User: The target is a zinc-binding dehydrogenase: MSFVEAAAFPLTFLTAWHALHTRASLEKDETVFVLGASGNLGPAVIQISKYFGAKVIAAVRSEEVGKMVKSWGADEIVLYPKENVSERVKELTNGKGVDVVFESVGEKSFSHSIAMLKPYGRIVVVGATSGEKVSFNLSEFYPKQLAIIGSRMGTKEEFEKVLELVNAGKLKPFVDKVFPLSEAAEAQRRIEEGKHIGKIVLEVP

The starting minibinder is: MEKKGGMYIFRRGDITVYILPNAGFVYVNAPEDDVNMLFVYDEEVKRMFKDPEDLAEYMFSVMEEQLEELRRR

Predicted complex (target, then binder):
């Protein structure tokens, strides 16, 4: 069943809101570096960052994917690992670095995430798809007065705010599949046979 | 019923129904059962129900029936 992915868009926006606004205190005119930008959280993280007036630099693996994430609102791309991330961030930020790193990758990227931050910058960690154990040089960390911040899920109040912004057209979700509302009971029954009760996207005929 | 920025919110037990008329969605959430469902709320659906409360009542009925059936297993 693909309903889980289609119904997941509010939860991805909630995760991005909680991480960027509530945990990382993202401010207007700050710069966010987004790791894993082509993943499930990418559209949400990019749109939430732009909603708060931030500049977005997105890490992607190819120029084709780069065009896609720019269409979501990313201002600049970095071809990672093909390009030198440190050099590209220096170019794109006039030598200053970024204010926030949205970290979902972990072990393989974490030292780069520390290195690219401005003084008082922060990494907000929502996942570790490349590995959960990281190491980094403390001499690159404490003199800049950096922060490493964990973030998970969000609150009901944040969720309702996200839905309000979706209803206002400020956030634009991607929905893959929709089912007719008249088939709600039958769709539920079929999912139960597979022991999946969770997410159904329904459409009224 | 709550109204927030043009959105309607109805709560019954663990089930919450969010109606987003401008975006064209209804979202149903029941966290204890890991239920997250998204429905289209277009002009055709709007005509089928008298008002948002009527639609929410329908959604509660559907969800309560489904949850009861599951729990009997």
């Amino acid at each position: 069943m693909s309903f889980v992915e289609a119904a997941a868009f509010p939860l991805t926006f909630l995760t991005a809101w909680h991480a960027l606004h509530t945990r990382a205190s993202l401010e207007k005119d700050e710069t966010v570096f987004v790791l894993g930008a082509s993943g499930n959280l990418g559209p949400a993280v990019i749109q939430i960052s732009k909603y708060f007036g931030a500049k977005v630099i997105a890490a992607v693996r190819s120029e084709e994917v780069g065009k896609m994430v720019k269409s979501w609102g990313a201002d600049e791309i970095v071809l990672y690992p093909k390009e030198n991330v440190s050099e590209r961030v220096k170019e794109l930020t006039n030598g200053k670095g970024v204010d926030v790193v949205f970290e979902s990758v972990g072990e393989k990227s974490f030292s780069h995430s520390i290195a690219m931050l401005k003084p008082y910058g922060r990494i907000v960690v929502v996942g570790a798809t490349s590995g959960e154990k990281v190491s980094f040089n403390l001499s690159e960390f404490y003199p800049k007065q950096l922060a490493i911040i964990g973030s998970r899920m969000g609150t009901k109040e944040e969720f309702e705010k996200v839905l309000e912004l979706v209803n206002a057209g400020k956030l634009k979700p991607f929905v893959d599949k929709v089912f007719p509302l008249s088939e709600a009971a039958e769709a539920q029954r079929r999912i139960e046979e597979g022991k999946h009760i969770g997410k159904i996207v329904l459409e009224v005929p | 019923m709550e109204k927030k920025g043009g959105m309607y919110i109805f709560r019954r037990g663990d089930i919450t129904v969010y109606i987003l008329p401008n975006a064209g969605f209804v979202y149903v959430n029941a966290p204890e059962d890991d239920v997250n469902m998204l429905f289209v709320y277009d002009e055709e659906v709007k005509r089928m129900f008298k008002d948002p409360e009527d639609l929410a009542e329908y959604m509660f009925s559907v969800m309560e029936e489904q949850l009861e059936e599951l729990r009997r297993r």

None of these binders has been made or tested, so all structures and binding effects are predictions. Does the L20F+N36D variant bind more tightly than the starting design, our template?

Reply: No, predicted binding is weaker. Binder F20 rests on the same target helix residues as the leucine it replaces: L163, V166 and N167. Binder N36 grazes target A7 and L11, whereas D36 finds no steady partner. The binder shifts, and its R11 loses a salt bridge to target E160. Either replacement could be responsible.

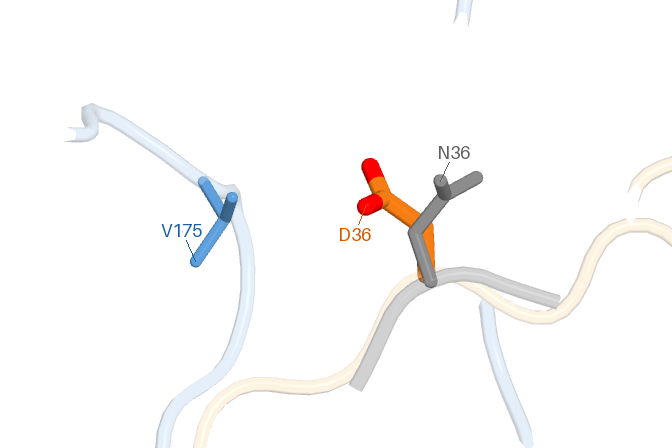
N36D with target V175, the old binder overlaid on the new pose, showing the old side chain in gray, the new in orange and the target in blue. These views use one predicted model apiece and draw its polar contacts as dashes; the discussion ignores those that don't recur across predictions.

User: Is M7K+R11Q+V35Y neutral for binding?

Reply: No, it is predicted to be very detrimental. In the template, M7 lies against target L163 and E164, R11 pairs with target E160, and V35 has no lasting contact. The variant cannot be placed reliably, but charging a packing residue and removing a salt bridge are both plausible costs.

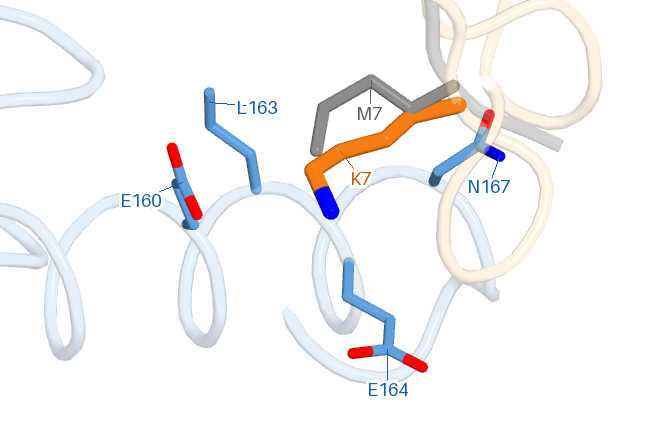
M7K with target E160, L163, E164 and N167.

User: Is N22D+N36L likely to strengthen binding?

Reply: No, it is expected to weaken it. The binder's loop residue N22 touches target N167 and shares a backbone hydrogen bond with it, while strand residue N36 hardly reaches the target. The variant's position is uncertain, so its contacts offer no explanation.

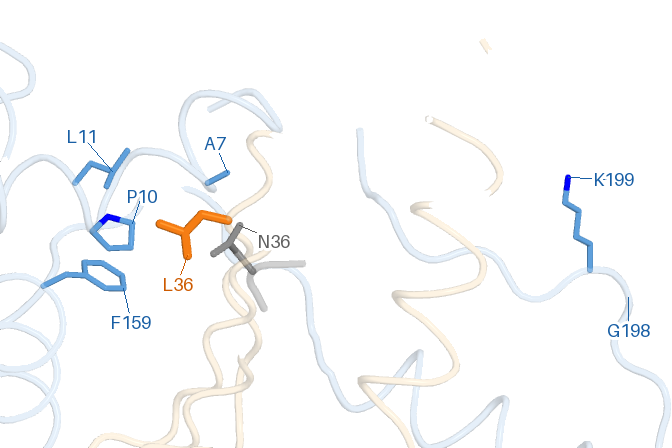
N36L with target A7, P10, L11 and F159.

User: Does Y27F+M37R+L38F bind more tightly than the template?

Reply: No, computed binding is essentially unchanged, and the template stays. Binder F27 keeps the tyrosine's contacts with target P10 and F159. Binder F38 retains target F9 and adds L202, while binder R37 gives up methionine's contact with target I200. The pose moves, and nonpolar gains and losses may cancel.

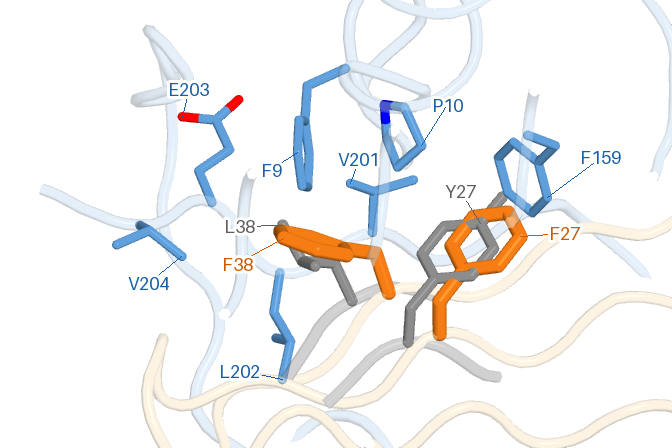
L38F and Y27F with target F9, P10, F159 and L202.

User: Is L20V+N36L+F39L a neutral change?

Reply: No, predicted binding is far weaker. The template's L20 covers target L163, V166 and N167, and its F39 meets target L181 and L202; N36 is marginal. Shrinking two packing side chains may leave both patches underfilled, though no dependable pose confirms this.

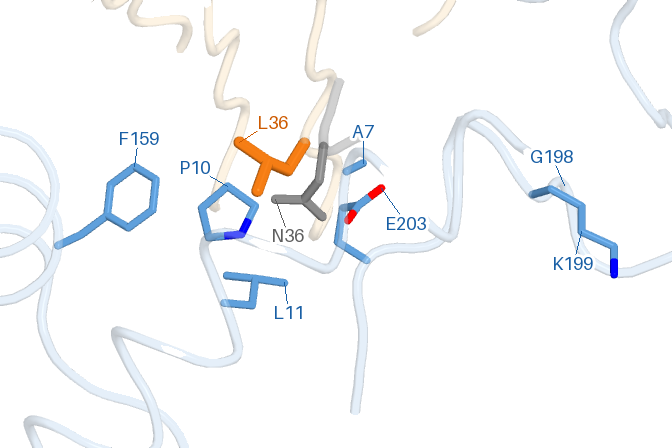
N36L with target A7, L11, K199 and E203.

User: Is G5Y+M7Y+N36D likely to help?

Reply: No, it is predicted to weaken binding greatly. Binder G5 only brushes target E164 and N167, beside the helix surface occupied by binder M7. Two bulky rings may fit poorly there, but the variant has no clear placement, and N36D could contribute.

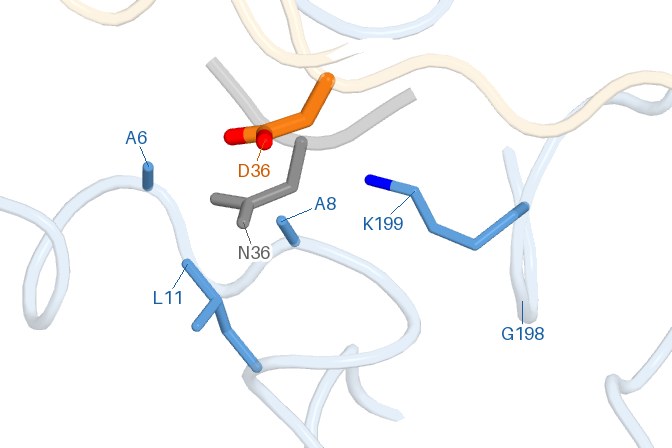
N36D with target A6, A8, L11 and K199.

User: Does F25Y+R73L tighten binding?

Reply: No, modelled binding is weaker. With a hydroxyl added, the binder's ring at 25 keeps target P173 but trades V175 for V166, perhaps because this nonpolar site suits phenylalanine better. The binder's terminal residue loses faint contact with target E192 and E193, and its Y18 loses a hydrogen bond to target E160.

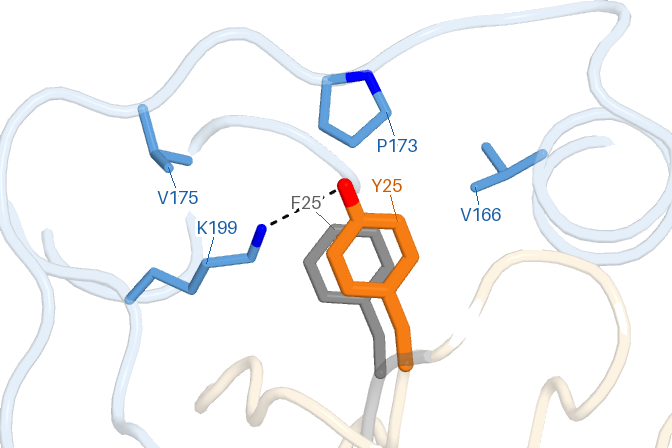
F25Y with target V166, P173, V175 and K199.

User: Is V35A+L70S neutral as far as binding goes?

Reply: No, it is predicted to be beneficial, and it becomes the template. Binder position 35 has no stable contact before or after, and S70 drops leucine's slight touch on target E192. The pose shifts, and binder M59 leaves target L181. These contacts do not explain the gain.

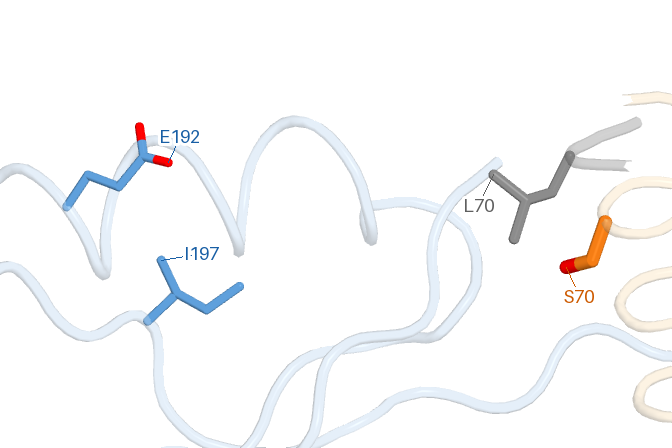
L70S with target E192 and I197.

User: Is P21M+F25L likely to strengthen binding?

Reply: No, the prediction is weaker binding. Binder M21 gains a backbone hydrogen bond to target N167, which proline only skims. However, binder L25 merely grazes target F9, where phenylalanine rests on P173 and V175, and binder L20 slips off target L163. The lost packing may outweigh the gains.

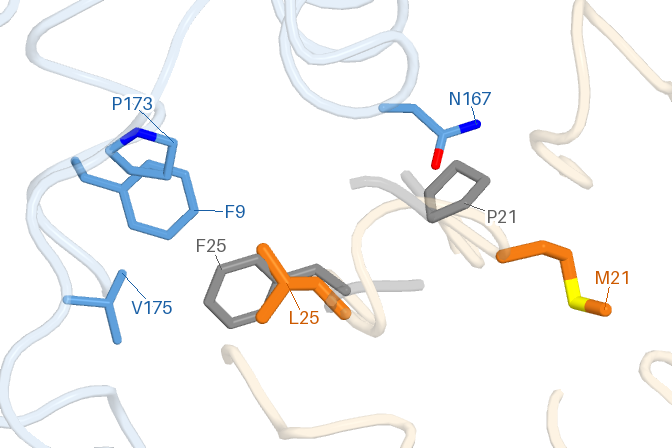
F25L and P21M with target F9, N167, P173 and V175.

User: Does V40A+V45A bind more tightly than the template?

Reply: Yes, it is predicted to, and both replacements carry forward. Binder A40 keeps valine's contact with target V178 and adds backbone-to-backbone hydrogen bonds with target F179 and L181. On a binder helix, A45 meets target L181 and S182, where the template's valine has no steady contact. Smaller side chains may let the backbones approach and pair, though neither replacement is tried alone.

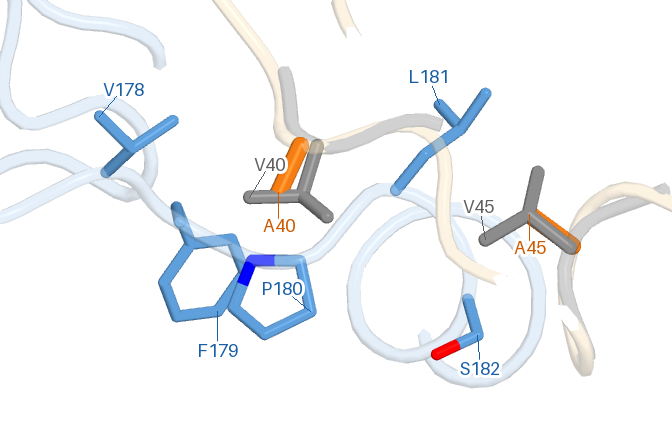
V40A and V45A with target V178 through S182, the old binder overlaid on the new pose.

User: Is Y27V+A40L+A45V neutral?

Reply: No, it is computed to be detrimental. Binder L40 still touches target V178, but the backbone hydrogen bonds disappear, and binder V45 keeps only target L181. This fits a need for small residues here. Binder V27 also abandons target P10 and F159 for L163, so losing the ring may matter too.

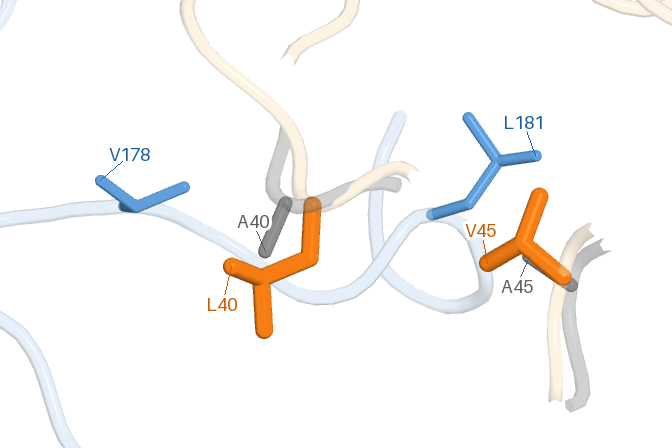
A40L and A45V with target V178 and L181, the old binder overlaid on the new pose.

User: Is N29F+N36H+Y58M likely to strengthen binding?

Reply: Yes, predicted binding improves, making this the template. Binder F29 reaches target L11 and V204, which asparagine does not. Binder H36 turns glancing contacts into packing against target A7, A8, L202 and V204. Its backbone pairs with target L202, and that of binder D34 with target V204. Binder M58 loses tyrosine's hydrogen bond to the target A184 backbone, but adds packing on L181 and A184 while keeping A185 and Q188. Nonpolar coverage and strand pairing probably both help; the credit belongs to the set.

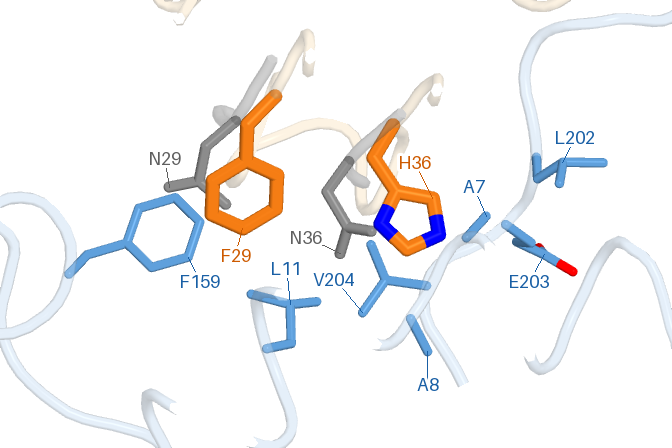
N36H and N29F with target A7, A8, L11, L202 and V204.

User: Does E2R+L20S bind more tightly?

Reply: No, expected binding is much weaker. E2R removes a like charge near target E160, but the small, polar S20 seems a poor substitute for leucine against target L163 and V166. That is an inference, since no trustworthy pose emerges.

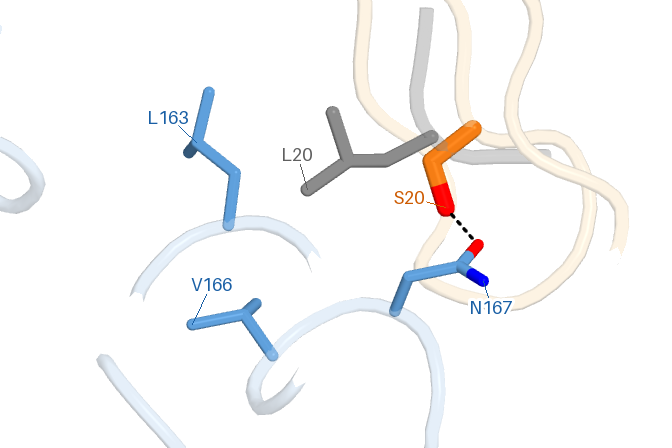
L20S with target L163, V166 and N167.

User: Is E2I+Y27F a neutral change?

Reply: No, it is predicted to be detrimental. Binder I2 removes the charge near target E160 without forming a steady contact. Binder F27 keeps target P10 and F159 and adds L11. Elsewhere, binder D34 loses its backbone bond to target V204, and binder H36 loses target A7 and V204. That loosened strand may explain the result, but neither replacement can be singled out.

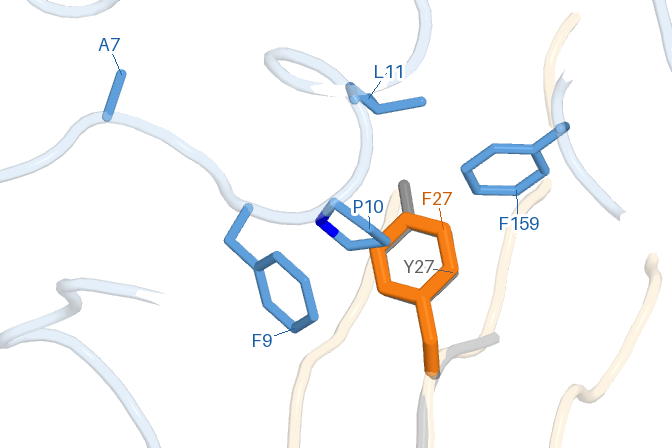
Y27F with target P10, L11 and F159.

User: Is L20W+Y27F+V62L likely to strengthen binding?

Reply: No, predicted binding falls sharply. The template's L20 already sits against the target helix, its Y27 against target P10 and F159, and its V62 against target A187, Q188 and I200. Enlarging 20 and 62 may crowd these sites, although the variant's placement is too uncertain to tell.

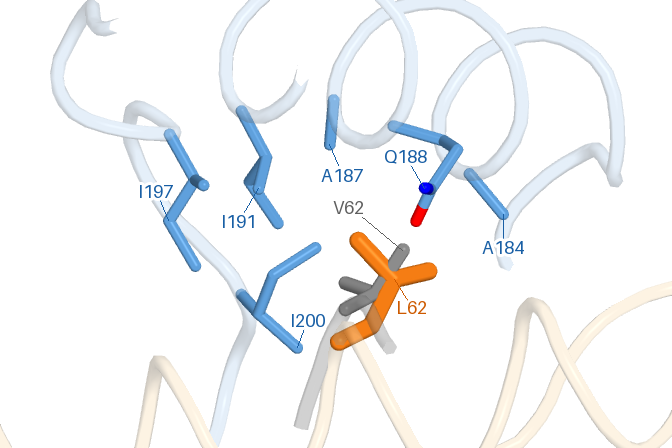
V62L with target A187, Q188, I191 and I200.

User: Which design comes out best, and what does this target want?

Reply: The best carries V35A+L70S, V40A+V45A and N29F+N36H+Y58M, and is predicted to bind far better than the start, with a confidently modelled interface: MEKKGGMYIFRRGDITVYILPNAGFVYVFAPEDDAHMLFAYDEEAKRMFKDPEDLAEMMFSVMEEQLEESRRR

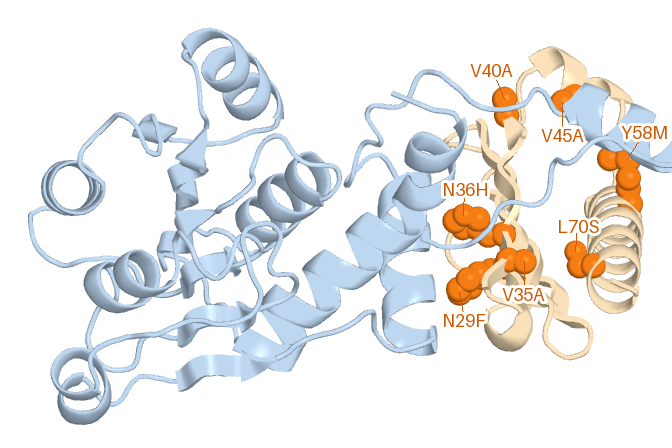
The final complex, with the target pale blue, the binder pale orange and side chains that differ from the start as orange spheres.

The predictions favor fitted nonpolar packing combined with backbone pairing. On the binder's strands, that means leucine at 20 against target L163 and V166, phenylalanine at 25 against target P173 and V175, and an aromatic ring at 27, preferably tyrosine, against target P10 and F159. Binder F29 and H36 cover the patch around target L11 and V204, while binder F39 and M58 meet target L181, and binder V62 meets target I200. Alanines at 40 and 45 accompany backbone pairing with target F179 and L181, and the binder's positive K4 and R11 complement target E160.

The predictions disfavor variants that resize L20, alter F25, put charge or a ring at 7, enlarge 40 and 45, or loosen the binder strand at 34 and 36. Because every variant combines replacements, these single-position preferences remain inferences.